What a binder must offer a mixed patch of charge and grease

How does a small protein hold a surface that is never one thing for long? The target here is a bacterial antibiotic biosynthesis monooxygenase, possibly one domain of a longer protein. Its site sets arginines among glutamates, with oily side chains between them, and has loop and strand backbone that can form hydrogen bonds. Charge, grease and backbone all need an answer. The binder is a nanobody, a single antibody domain that makes contact mainly through three loops, CDR1 to CDR3. The structures are computed, and the binding effects, however plausible, are likewise predictions rather than measurements.

Target sequence: MLVLVVSLKVKSEMRAKFLEAAEDDSTCSVRDEPGCLRFDVVQDQADPNHFFFYEVYRDEAALEAHRKTPHYPRWRQAAEVCLAEPSQVTRSVSVFPRAYR
Starting nanobody: QVQLVESGGGLVQAGGSLRLSCAASGFTFPIDAMAWYRQAPGKEREWVAAIYLFLGLPKYADSVKGRFTISRDNAKNTVYLQMNSLKPEDTAVYYCYVQTFRDYWGQGTQVTVSA

Residues are numbered sequentially along each chain. In the starting design, CDR1 meets the target's R67 and R76, CDR2 lies mainly along E80 and its neighbours, and CDR3 runs past S87, Q88 and V89. Each round changes the best design so far, and a mutation is kept only if it is expected to bind better.

Problem: Y97, in CDR3, packs against the target's P86 and Q88, and its side chain hydrogen-bonds to the backbone of S87. What happens with Y97T, which swaps a large aromatic for a small polar residue?

Solution: The mutation is expected to hurt badly, so Y97 stays. T97 keeps no steady contact with the target, and neighbouring D103 loses its backbone pairing with V89. Probably threonine is too small to replace the ring's packing.

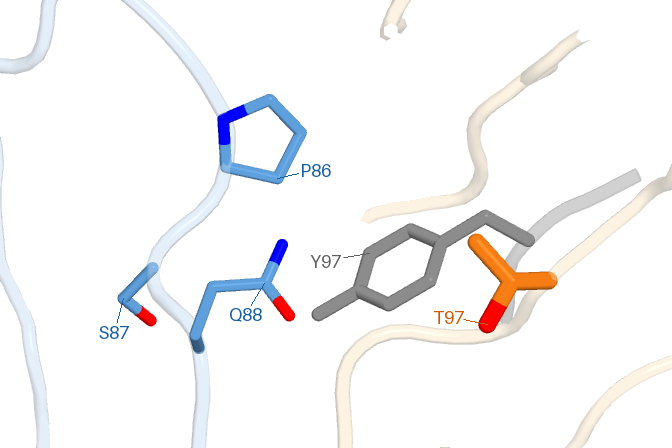
Y97T near the target's P86, S87 and Q88, with the old side chain gray, the new one orange and the target blue. These views use one predicted model apiece and draw its polar contacts as dashes; the text counts only contacts that most of the models share.

Problem: R102, also in CDR3, packs on the target's R91, although the two carry like charges. Does R102I, which removes the binder's charge, ease the situation?

Solution: It is expected to hurt, and R102 is retained. I102 still packs on R91, while Q99 loses its packing on V89. The contacts don't fully explain the result; relief from like charges is evidently not enough.

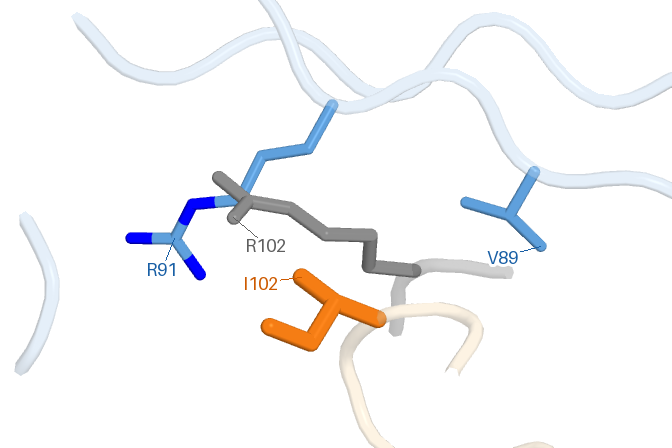
R102I beside the target's V89 and R91.

Problem: In CDR2, Y52 packs on the target's E80. Must this residue be aromatic, or will the aliphatic side chain of Y52I do?

Solution: Little change is expected either way, so the best design so far keeps Y52. I52 also packs on E80, which may be why the swap is tolerated, though Y97 gives up its contact with P86.

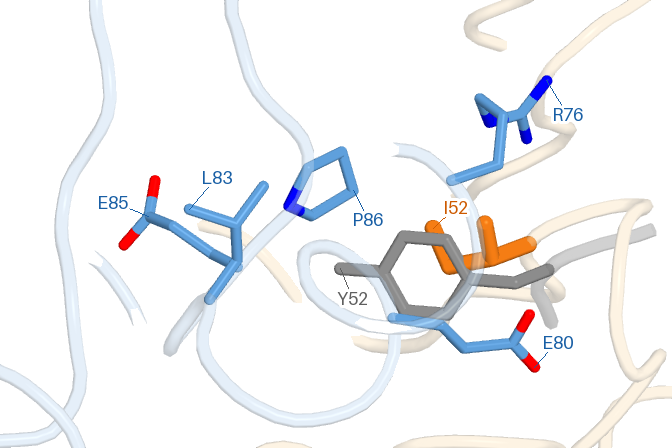
Y52I near the target's R76, E80, L83, E85 and P86.

Problem: A50, at the start of CDR2, is a tiny residue resting on the target's P86. Could A50L cover more of that proline?

Solution: No: this round is expected to hurt badly, and A50 remains. The model finds no reliable placement for the variant, so there are no new contacts to read. Leucine's extra bulk is the likely culprit.

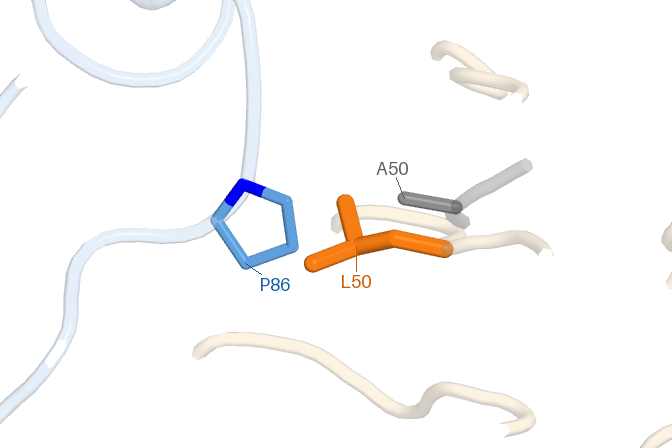
A50L beside the target's P86.

Problem: Q99, in CDR3, hydrogen-bonds to both the side chain and the backbone of the target's S87 and packs on V89. Q99E keeps nearly the same size but adds a negative charge. What could that charge find here?

Solution: The mutation is expected to help greatly, and E99 enters the best design so far. It keeps both links to S87 and gains a salt bridge with the target's R76. That pairing of opposite charges is the likely reason, although F29, Y37 and Y52 also pick up contacts.

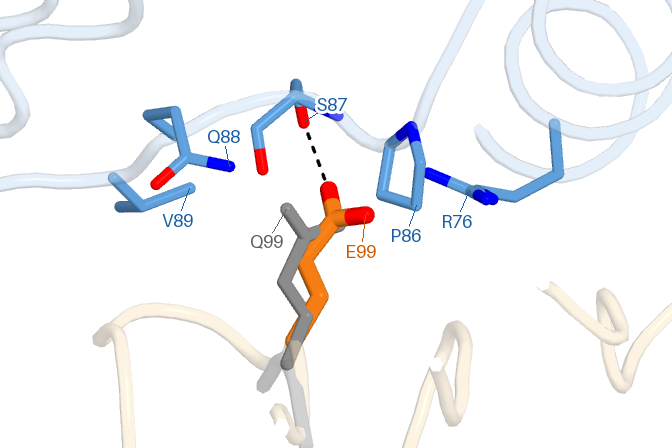
Q99E among the target's R76, P86, S87, Q88 and V89.

Problem: D32, in CDR1, now forms a salt bridge with the target's R67, hydrogen-bonds to Y72 and packs on R76. D32G strips away the whole side chain. How much does the design depend on it?

Solution: Enough that the change is expected to hurt, so D32 stays. G32 makes only slight contact with R76. CDR2 gains some backbone hydrogen bonds to E80, but they apparently don't make up for the lost negative charge beside the arginines.

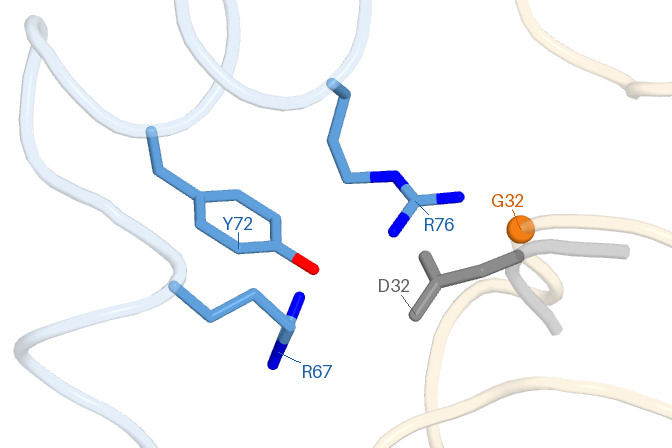
D32G facing the target's R67, Y72 and R76.

Problem: F29, in CDR1, packs on the target's E60, L63 and E64. With F29S, a large oily ring becomes a small polar group. Is the ring essential?

Solution: Apparently not. The binding is expected to stay about the same, and F29 is kept. S29 has no lasting contact, and P30 loses a backbone hydrogen bond to R67, so the contacts alone would suggest a greater cost. Perhaps the ring's packing adds little here.

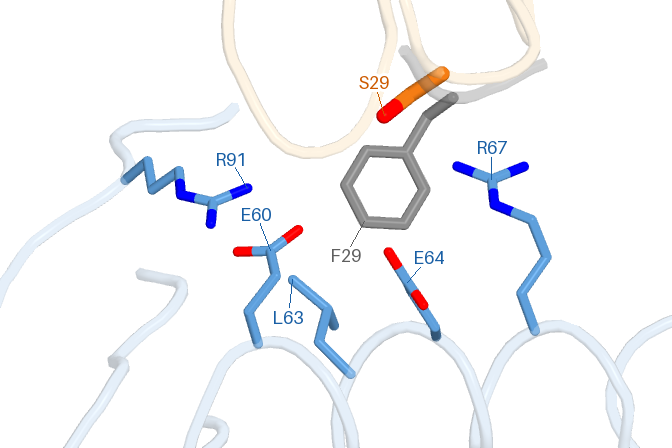
F29S near the target's E60, L63, E64, R67 and R91.

Problem: Back to Y97, still packed on the target's P86 and Q88 and hydrogen-bonded to the backbone of S87. Y97H offers another ring, but a smaller and more polar one. Is any ring good enough?

Solution: The mutation is expected to hurt, though less than threonine did, and Y97 holds its place. H97 only grazes P86, S87 and Q88. A smaller, more polar ring probably packs less well here.

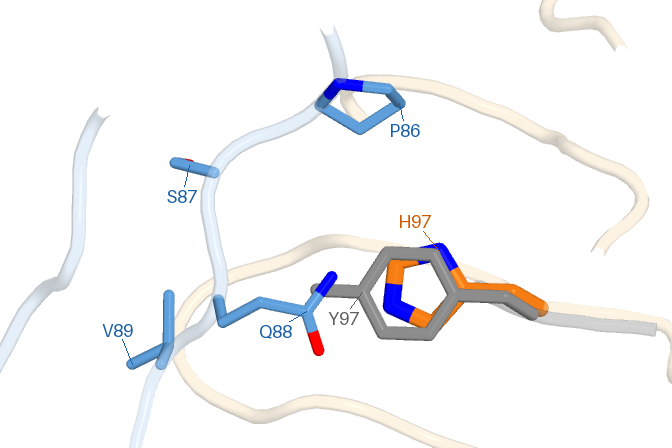
Y97H near the target's P86, S87, Q88 and V89.

Problem: A50 still sits on the target's P86. Leucine has been tried; would A50I, with its differently branched side chain, be accommodated?

Solution: This too is expected to hurt badly, and alanine remains. I50 does pack on P86, but the whole binding pose shifts and F29 loses its contacts with E60, L63 and E64. As with leucine, the added size is the likely problem.

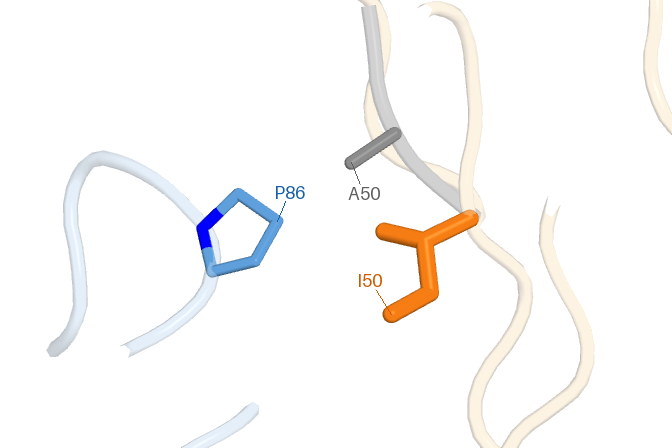
A50I beside the target's P86.

Problem: K59, in CDR2, lies close to the target's K11, a like charge, while its side chain hydrogen-bonds to the backbone of E80. On charge alone, K59D looks attractive. Does the simple argument hold?

Solution: It does not: the mutation is expected to hurt badly, so K59 stays. No trustworthy pose emerges, and the contacts therefore cannot explain why. One possibility is that a negative charge sits poorly near the target's E80.

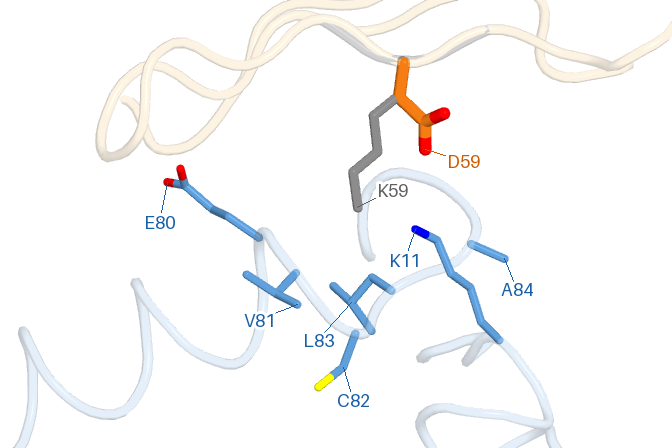
K59D, laid onto the earlier design's pose, near the target's K11, E80, V81, C82, L83 and A84.

Problem: L55, in CDR2, packs on the target's Q77 and E80, and its backbone hydrogen-bonds to E80. L55V trims the side chain slightly. Does the trim matter?

Solution: Hardly, it seems; binding is expected to be about the same, and L55 is retained. V55 keeps the backbone hydrogen bond and the packing on E80, losing only Q77. A modest change in size between two oily residues is probably easy to absorb.

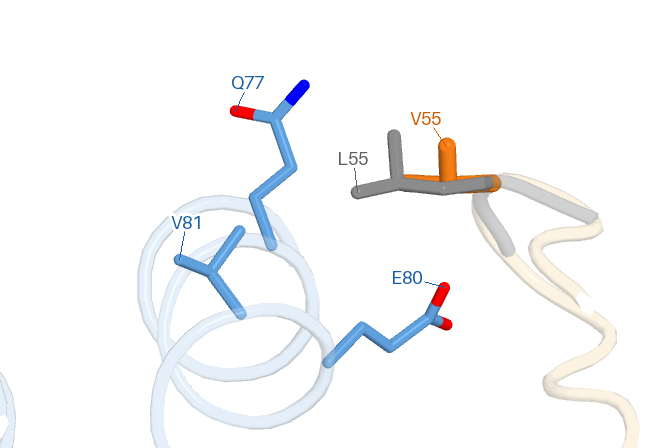
L55V near the target's Q77, E80 and V81.

Problem: D103, in CDR3, pairs backbone to backbone with the target's V89 and also packs on it. D103S replaces a charged side chain with a small neutral one. What becomes of the pairing?

Solution: The pairing survives, the mutation is expected to help, and S103 joins the best design so far. The serine side chain also hydrogen-bonds to the backbone of V89, and F101 gains packing on H66. A small, uncharged polar group probably suits this spot better than a charge.

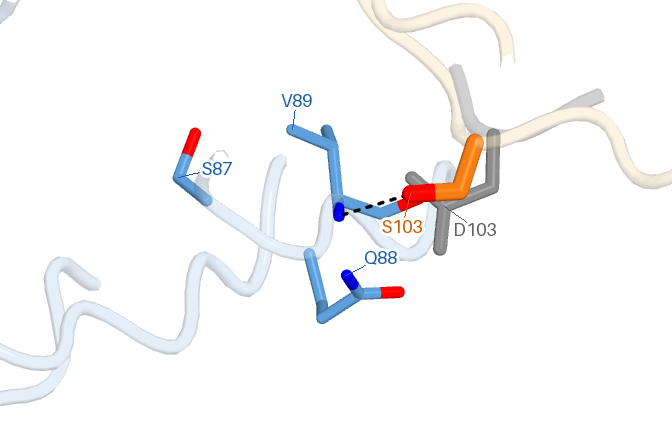
D103S near the target's S87, Q88 and V89.

Problem: What does the hydroxyl of Y97 contribute? Y97F keeps the ring on the target's P86 and Q88 but removes the group that hydrogen-bonds to the backbone of S87.

Solution: Little difference is expected, so Y97 stays. F97 still packs on P86 and Q88 without that hydrogen bond. Set beside threonine and histidine, this suggests that the large aromatic ring matters more than the hydroxyl.

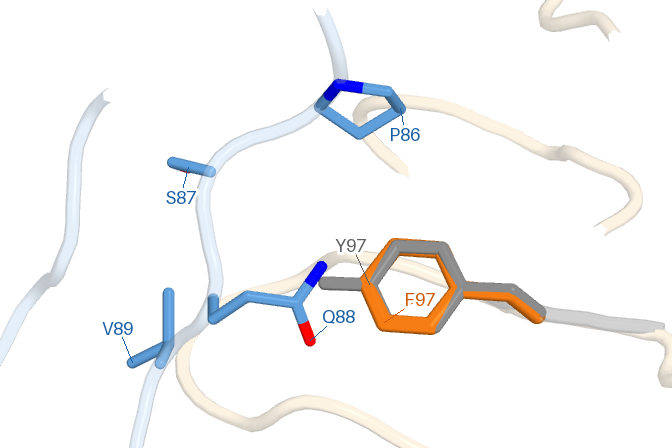
Y97F near the target's P86, S87, Q88 and V89.

Problem: F54, in CDR2, packs on the target's P73, R76 and Q77, with a backbone hydrogen bond to E80. F54Y adds the very hydroxyl that position 97 seems able to spare. Is it of use here?

Solution: It is expected to help, and Y54 is carried forward. The new ring packs on Y72, P73 and R76 and keeps the backbone hydrogen bond. Contact with Y72 is a likely gain, perhaps aided by a ring that is still aromatic but more polar.

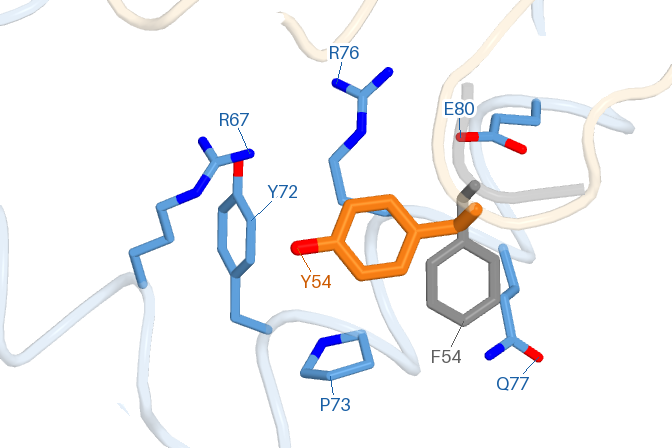
F54Y among the target's R67, Y72, P73, R76, Q77 and E80.

Problem: S103 now hydrogen-bonds to the target's V89 through both its backbone and its side chain. S103P brings in a residue with neither a polar side chain nor a backbone NH. Can packing take over?

Solution: Not by this prediction; the mutation is expected to hurt badly, and S103 stays. P103 packs on V89, but both kinds of hydrogen bond are gone, which is the likely reason.

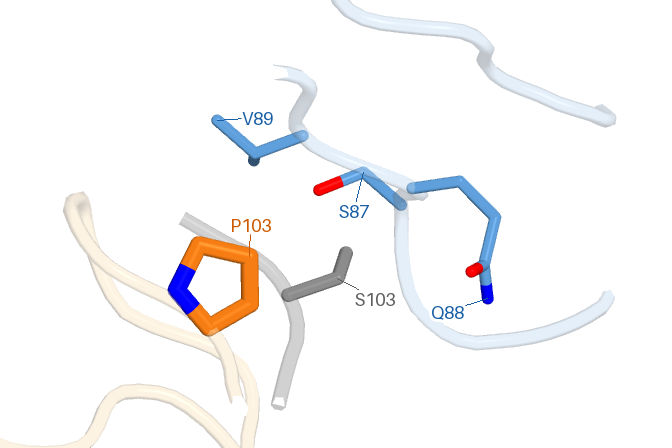
S103P near the target's S87, Q88 and V89.

Problem: If a hydroxyl suits position 103, S103T keeps one and adds a methyl group. Do the serine's two links to the target's V89 survive, and does the extra bulk pay?

Solution: The links survive, but the bulk brings no clear gain: binding is expected to be about the same, and serine is kept. T103 repeats both hydrogen bonds to V89, which probably accounts for the near tie.

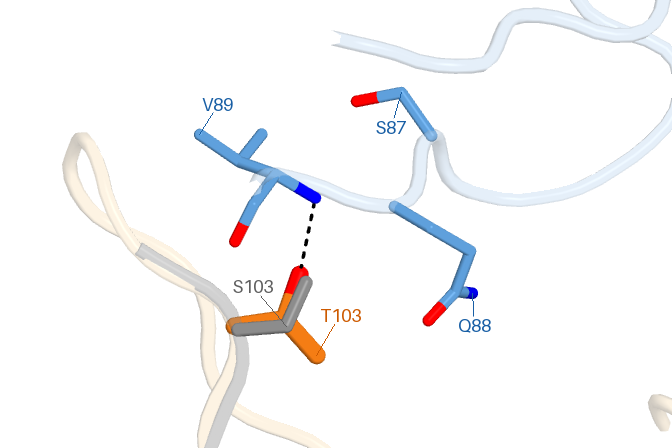
S103T near the target's S87, Q88 and V89.

Problem: Y54 packs on the target's Y72, P73 and R76, and its backbone hydrogen-bonds to E80. Could the compact, rigid ring of Y54P serve instead?

Solution: The swap is expected to hurt, so Y54 remains. P54 only brushes R76 and E80. D32 gains a salt bridge with R76, yet this doesn't seem to offset the lost aromatic packing and backbone hydrogen bond.

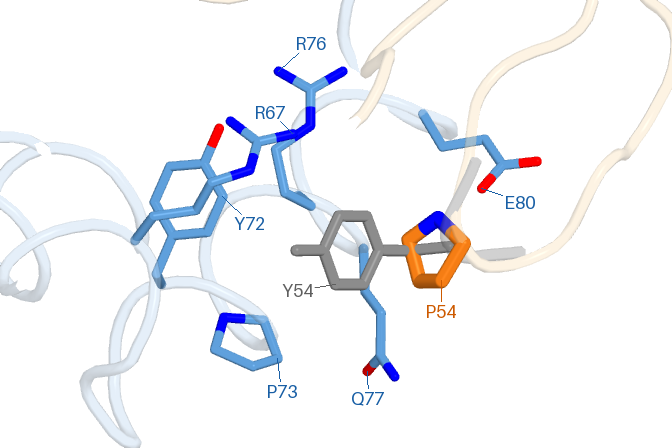
Y54P near the target's R67, Y72, P73, R76, Q77 and E80.

The best design so far is now the final one. It differs from the start by Q99E, D103S and F54Y, and is expected to bind far better.

Final design: QVQLVESGGGLVQAGGSLRLSCAASGFTFPIDAMAWYRQAPGKEREWVAAIYLYLGLPKYADSVKGRFTISRDNAKNTVYLQMNSLKPEDTAVYYCYVETFRSYWGQGTQVTVSA

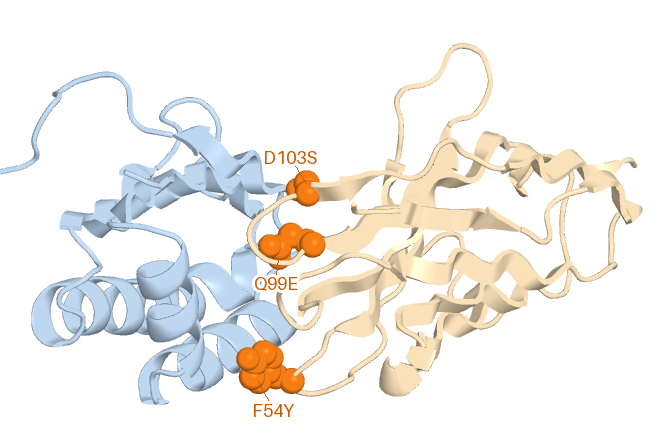
The whole complex, with the target pale blue, the binder pale orange and the side chains changed from the start as orange spheres.

What, then, does this target want from a binder? The predictions favor negative charge near its arginines: E99 reaches R76, and D32 reaches R67. They favor a large aromatic at 97, where phenylalanine does about as well as tyrosine, but histidine and threonine do worse. At 54, tyrosine is preferred to phenylalanine, and proline is a poor substitute. Position 103 wants a small hydroxyl residue, serine or threonine, that keeps the backbone pairing with V89; proline is to be avoided. Position 50 should stay small, since both leucine and isoleucine are expected to cost a great deal.

Positions 29, 52 and 55 look more forgiving, at least to the single change tried at each. K59 and R102 are better left alone, though the reasons are unclear, and both warn against judging a residue by its nearest charge. W47 and F101 also pack on the target, but no round tests them, so their importance remains open.